Student: Which surface of the target, a clostridial 8-oxo-dGTP diphosphatase, does this nanobody cover?

Target: MAEYWDIYNKNFEKINKRVKRGDKLEDDEYHLVINAWIVNSKGEFLITQRVATKPHPLMWECTGGSAIEGDNPLDACVREIKEEVGLDIDVKTARHIGTTIRYYKNCPDILDVWLFKSDADISEITIQEEEVNDVMWADKKKILDLHYAGKFEANAFFGDVISKSEF

Starting nanobody: QVQLQESGGGLVQAGGSLRLSCAASGNIDRIESYGWYRQAPGKEREFVAGIIGGDTVYADSVKGRFTISRDNAKNTVYLQMNSLKPEDTAVYYCAAIRIDGRTWYWGQGTQVTVSS

The two are predicted to dock like this:
């Protein structure tokens, strides 16, 4: 079954258009992508490792993915968190970090970055093995070590999230 | 793109100090973090120190002796190296990492030689 993306303009407003996932977008058209950071009461972040068979193999990252037709940003966050790490996240803990545009050729997007709180134990995590190779709670030092080793897929607001986020 | 120009290297006796500078120019708006790396002859390039969002991180081998800092007005990153040892001898490289975490820019390197 084909998956569709709602299309947005540069002002982050949906326009009356959808495209099939993977199709070329026009210039001034954007799809929505979310990043969902999760922090626990110890100040650790839940990060996942990409599978070896996908682009940017074995890189570590926060949960994220494309919104689908009908999603608002939080719908997409909740769905992606559930799919990738098996958690039913409490949307009432959500905090918006920031929004920016990424100008990828033929597939520009709006990146919308959110932070959630959870004290789920690692034993409550169920990774989606088609997408995720490994998962961990990582403190700031661990994430920075991965970043400077070239093993962390940082995106917009990465520095702000890890430096300023508290439970 | 982004250009990084290192300076401040040289010859110093063990126990001495040097201050390295890295001036960044070009399209630097998308730079998320800066770091210093070093490569001794016959060795792999290794991390020395990094600075991101006001935070600093150091390799264990230099912690307490080296200090990384940034002057945002000058778009310059510094590495203050104190209590230098012969094993600190290496070419030191400045790196700038874009917000995607995958795009790295490197300077040409500056030689630091610590004599016993």
């Amino acid at each position: 079954m084909a998956e569709y993306w709602d299309i947005y303009n540069k002002n982050f407003e949906k326009i009356n258009k959808r495209v099939k996932r993977g199709d070329k977008l026009e210039d001034d058209e954007y799809h929505l992508v979310i990043n969902a950071w999760i922090v626990n009461s110890k100040g650790e972040f839940l990060i996942t490792q990409r599978v070896a068979t996908k682009p940017h193999p074995l890189m570590w990252e926060c949960t994220g993915g494309s919104a689908i037709e009908g999603d608002n940003p939080l719908d997409a966050c909740v769905r992606e968190i559930k799919e990738e790490v098996g958690l039913d996240i409490d949307v009432k803990t959500a905090r918006h970090i920031g929004t920016t545009i990424r100008y990828y050729k033929n597939c520009p997007d709006i990146l919308d970055v959110w932070l959630f709180k959870s004290d789920a134990d690692i034993s409550e995590i169920t990774i989606q093995e088609e997408e995720v190779n490994d998962v961990m709670w990582a403190d700031k030092k661990k994430i920075l070590d991965l970043h400077y080793a070239g093993k962390f897929e940082a995106n917009a607001f990465f520095g702000d999230v890890i430096s300023k986020s508290e439970f | 793109q982004v250009q990084l120009q290192e300076s401040g290297g040289g010859l110093v006796q063990a126990g001495g100090s040097l201050r390295l500078s890295c001036a960044a120019s070009g399209n630097i708006d998308r730079i998320e973090s800066y770091g210093w790396y070093r490569q001794a002859p016959g060795k792999e390039r290794e991390f020395v120190a990094g600075i991101i969002g006001g935070d600093t991180v150091y390799a264990d081998s230099v912690k307490g002796r080296f200090t990384i800092s940034r002057d945002n007005a000058k778009n310059t990153v510094y590495l203050q190296m104190n209590s230098l040892k012969p094993e600190d001898t290496a070419v030191y490289y400045c790196a700038a990492i874009r917000i995607d975490g995958r795009t790295w820019y490197w300077g040409q390197g500056t030689q630091v030689t610590v004599s016993s």

Tutor: Mainly the helices and loop near its C-terminus, around target His147, Tyr148 and Phe158. Numbering is sequential along each chain, without an antibody scheme. All structures and outcomes here are computed, and none has been measured.

Student: What does the first round, G50A/R102K, do to the nanobody?

Tutor: Predicted binding is far weaker, with no reliable pose. Gly50 in CDR2 grazed target Tyr148, so even a methyl may crowd it. Arg102 in CDR3 hydrogen-bonded to target His56 and salt-bridged to Glu153. Either swap could be responsible.

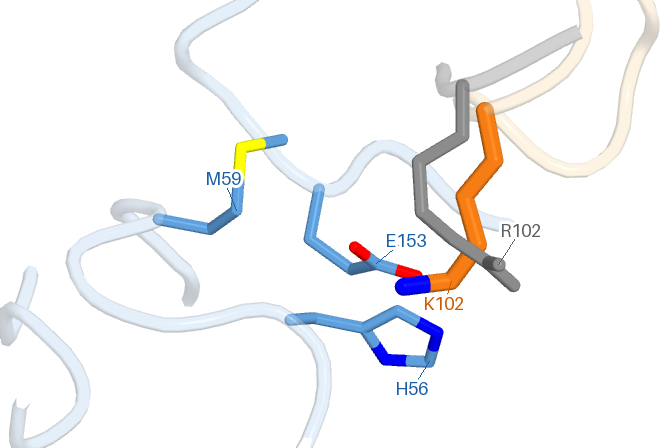
R102K, laid onto the earlier pose near target His56, Met59 and Glu153, with the old side chain gray, the new orange and target residues blue. These views use one predicted model apiece and draw its polar contacts as dashes; some don't hold up in repeat predictions, and the text doesn't count them.

Student: And S33R/I51Y?

Tutor: A large predicted loss, again without a dependable pose. Ser33 in CDR1 hydrogen-bonded to target His147, and the backbone of Ile51 to target Tyr148. The bigger side chains may not fit.

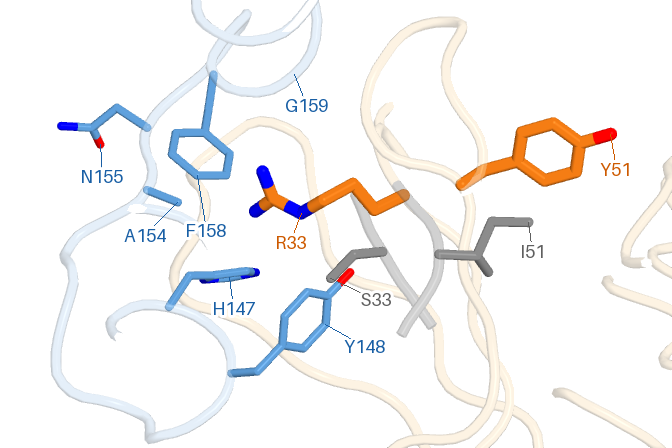
S33R/I51Y near target His147, Tyr148 and Phe158.

Student: What about G53R/D55V in CDR2?

Tutor: Predicted binding is stronger, and this becomes the current lead. Gly53 had no lasting contact, whereas arginine lies against target Gly159 and Ser163 and salt-bridges to Asp160. Val55 gives up aspartate's salt bridge to target Lys140 and hydrogen bond to Ser163, resting against that serine instead. The credit belongs to the pair.

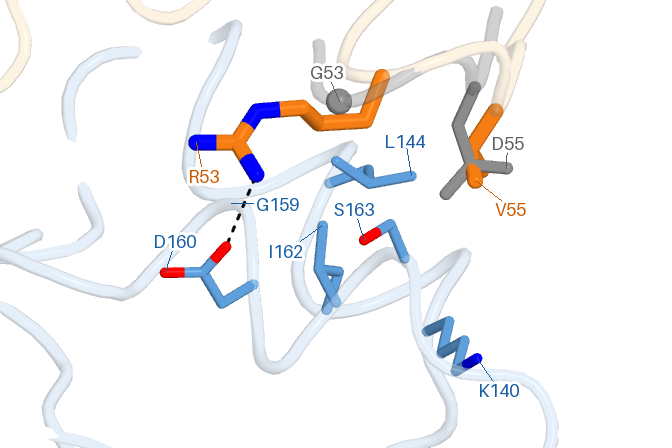
G53R/D55V near target Lys140, Gly159, Asp160 and Ser163.

Student: How does V55W/I97W compare with that lead?

Tutor: The predicted effect is negative. Trp55 adds contact with target Lys140, but Trp97 in CDR3 trades isoleucine's packing on target Tyr148 for Ala154, keeping His147. Binder Arg102 also comes near the target's own Arg102. That repulsion and the lost tyrosine contact may outweigh the new packing.

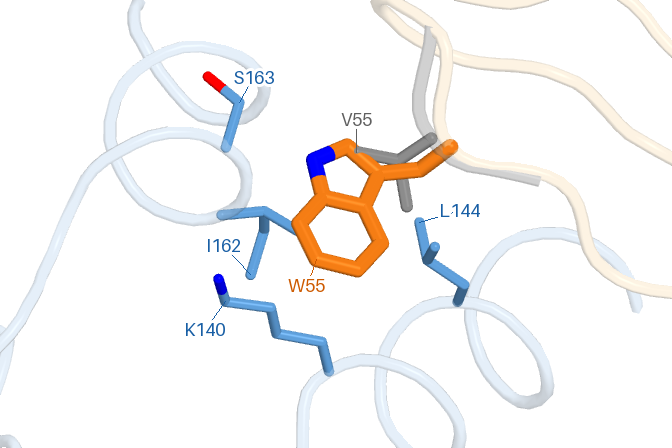
V55W near target Lys140, Leu144 and Ser163.

Student: G50R/R53I?

Tutor: Predicted binding is much weaker, and no convincing pose emerges. Isoleucine cannot make Arg53's salt bridge to target Asp160, while arginine at 50 may be far too bulky beside target Tyr148.

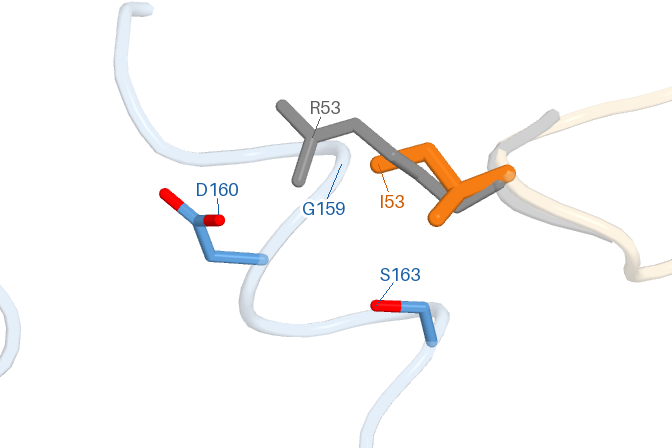
R53I, laid onto the earlier pose near target Gly159, Asp160 and Ser163.

Student: What happens with R53L/I99V?

Tutor: Predicted binding is about level, so the lead stays. Leu53 keeps contact with target Gly159 but loses Ser163 and the Asp160 bridge. Val99 in CDR3, like isoleucine, only brushes the target loop around Asn155. The bridge seems dispensable, which casts suspicion on G50R in the previous round.

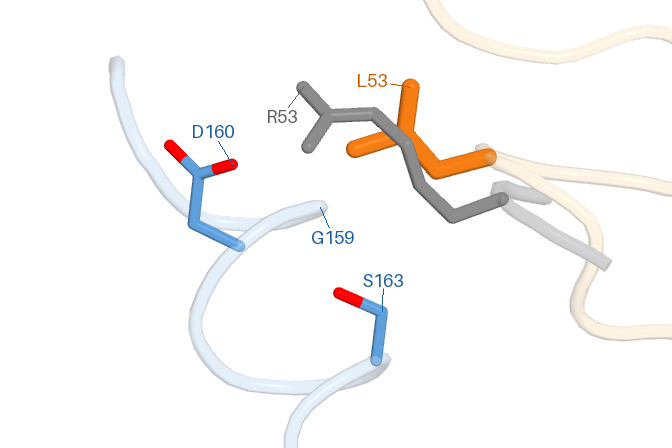
R53L near target Gly159, Asp160 and Ser163.

Student: And S33T/Y34F/G35D, all in CDR1?

Tutor: The predicted loss is large, with no trustworthy pose. Ser33 bonded to target His147, the Tyr34 backbone bonded to target Tyr148, and Gly35 skimmed that tyrosine. Aspartate might bury a charge there, though the swaps aren't separated.

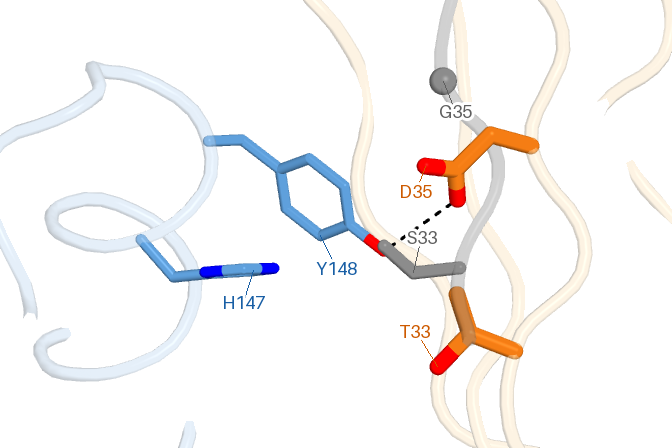
S33T and G35D near target His147 and Tyr148.

Student: V57A/R98E/R102L?

Tutor: A predicted gain, and these swaps are carried forward. In the lead, binder Arg102 had only a glancing contact with target Tyr104; leucine settles against target His56 and Glu153, perhaps a better fit. Ala57 in CDR2 keeps target Tyr148 but loses valine's contacts with Lys141 and Leu144. Neither residue at 98 holds a steady contact. No swap can be credited alone.

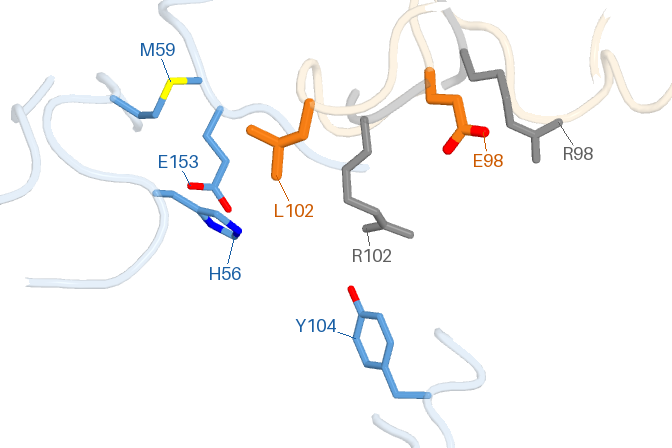
R102L and R98E near target His56, Met59, Tyr104 and Glu153.

Student: What comes of E32D/S33T?

Tutor: The predicted effect is neutral, leaving the lead in place. The shorter Asp32 in CDR1 loses glutamate's hydrogen bond to the target Gly159 backbone, while Thr33 preserves serine's bond to His147. Binder Ile99 trades packing for a backbone bond with target Asn155, and binder Tyr34 and Ile97 lose their Tyr148 contacts. Threonine is tolerated here, so it probably wasn't the main trouble earlier.

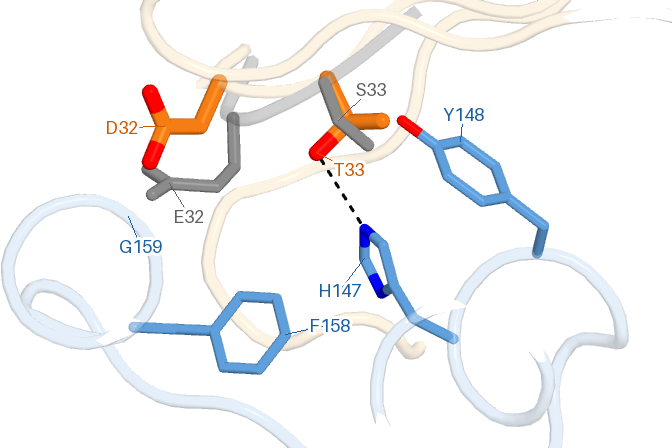
E32D/S33T near target His147, Tyr148 and Gly159.

Student: G50S/L102F?

Tutor: Predicted binding comes out far weaker, without a credible pose. Phenylalanine may overfill Leu102's spot against target His56 and Glu153. But alanine, arginine and serine at 50 have each accompanied a collapse, suggesting little room beside target Tyr148, though none was tried alone.

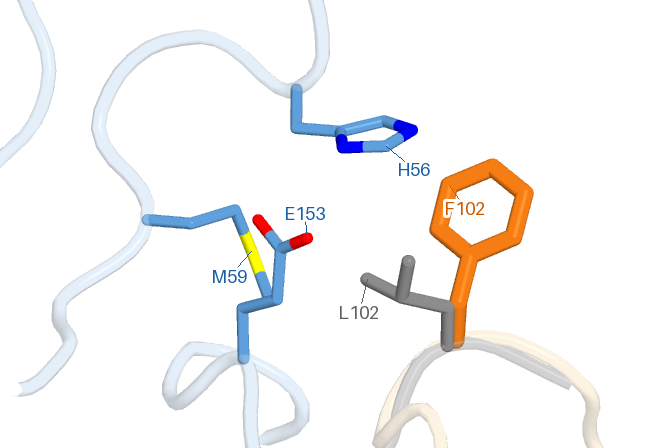
L102F, laid onto the earlier pose near target His56, Met59 and Glu153.

Student: How about Y34H/I99T?

Tutor: There is no real predicted change, and neither swap is kept. His34 retains the bond to target Tyr148, plausibly because it uses the backbone. Thr99 still rests on target Ala156 but loses isoleucine's packing on Asn155.

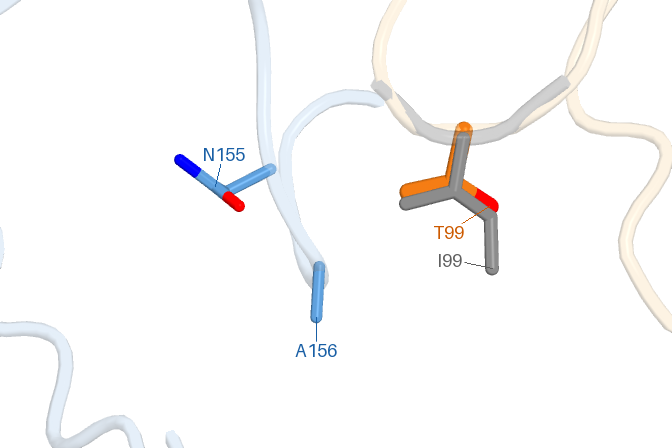
I99T near target Asn155 and Ala156.

Student: And E32L/W104F?

Tutor: The predicted effect is positive, giving a new lead. Leu32 exchanges the hydrogen bond to target Gly159 for packing on His147 and Phe158, whose rings should suit a nonpolar neighbour. Phe104 in CDR3 keeps target Gly150 but loses tryptophan's contact with Tyr148, which framework Tyr37 now leans on. Binder Ala57 shifts from target Tyr148 to Leu144, and binder Ile99 gains a backbone bond to Asn155. Either swap may drive the gain.

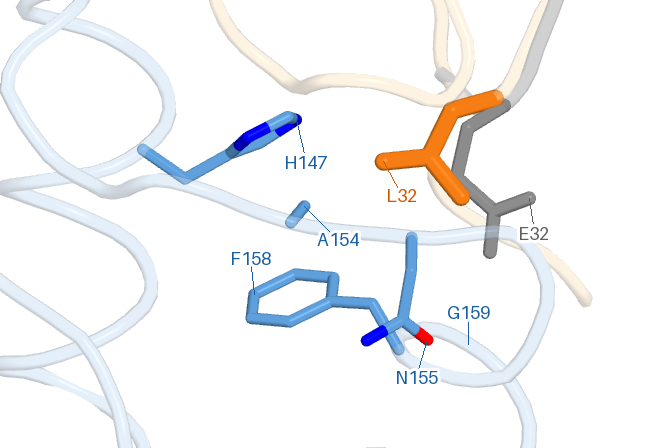
E32L near target His147, Phe158 and Gly159.

Student: S33L/D100W?

Tutor: A heavy predicted loss, with the pose left uncertain. Leucine lacks the hydroxyl Ser33 offered target His147 and may crowd Tyr148. Tryptophan could also disturb CDR3, where the Asp100 backbone bonded to target Ala154.

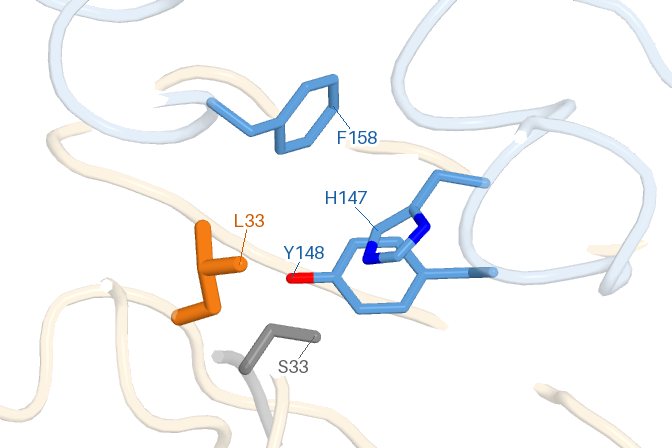
S33L near target His147, Tyr148 and Phe158.

Student: What does I52V/D100L do?

Tutor: Predicted binding is weaker. Val52 in CDR2 keeps target Phe158 but exchanges Gly159 for Tyr148. Leu100 retains the backbone bond to target Ala154 and touches Glu153. However, binder Leu102 loses that glutamate and binder Ile99 loses its Asn155 bond, so CDR3 may sit less well.

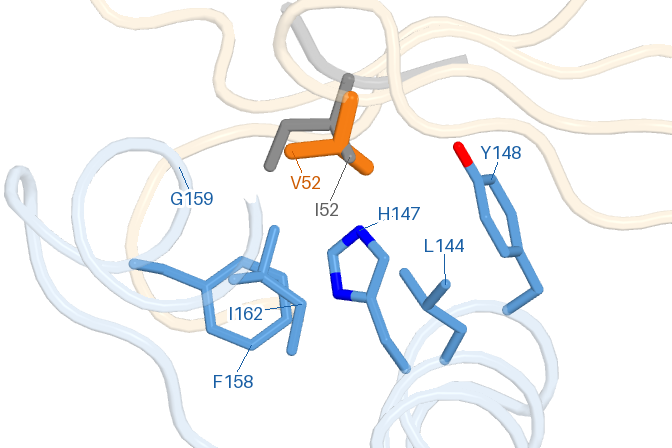
I52V near target Tyr148, Phe158 and Gly159.

Student: And I97G/F104D?

Tutor: Predicted binding is very much weaker, and no firm pose remains. Glycine removes Ile97's packing on target His147 and Tyr148, while aspartate replaces the ring against target Gly150 with a charge. Both plausibly strip away useful nonpolar surface.

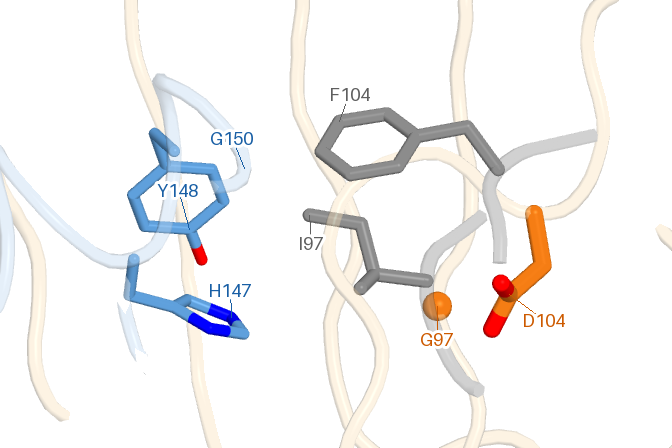
I97G/F104D, laid onto the earlier pose near target His147, Tyr148 and Gly150.

Student: Which design is best overall?

Tutor: The one carrying E32L/G53R/D55V/V57A/R98E/R102L/W104F. Its modelled interface is confident, and predicted binding is far stronger than at the start.

Final nanobody: QVQLQESGGGLVQAGGSLRLSCAASGNIDRILSYGWYRQAPGKEREFVAGIIRGVTAYADSVKGRFTISRDNAKNTVYLQMNSLKPEDTAVYYCAAIEIDGLTFYWGQGTQVTVSS

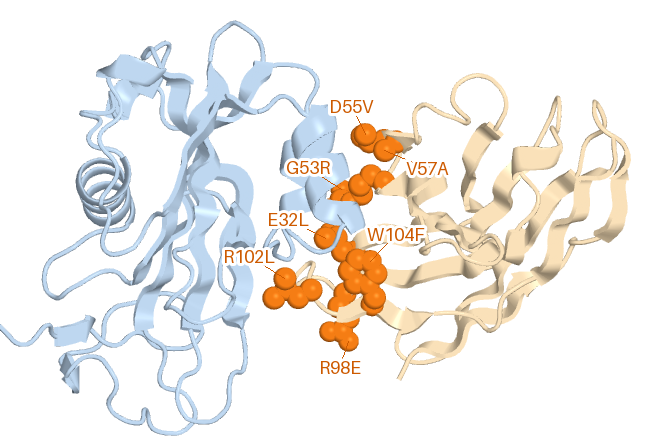
The final complex, with the target pale blue, the binder pale orange and side chains that differ from the start as orange spheres.

Student: So what does this target want from a binder?

Tutor: The predictions favor a close fit around target His147 and Tyr148: a small hydroxyl side chain at binder 33, isoleucine at 97, framework Tyr37 and Phe47, and backbone bonds from 34 and 51. Around that core they favor moderate nonpolar side chains, with Leu32 and Ile52 on target Phe158, Val55 by Ser163, Leu102 on His56, Met59 and Glu153, and Phe104 on Gly150. Binder 99 and 100 hold the target's Ala154 and Asn155 through backbone bonds. Arg53 pairs with target Asp160, though leucine appears tolerated, and 34 and 99 also allow some variation.

They disfavor replacing binder Gly50 or Gly35, adding bulk at 33, putting tryptophan or glycine at 97, replacing Asp100 with a large nonpolar residue, and placing an acid at 104. Those swaps all came with others, so each warning is an inference.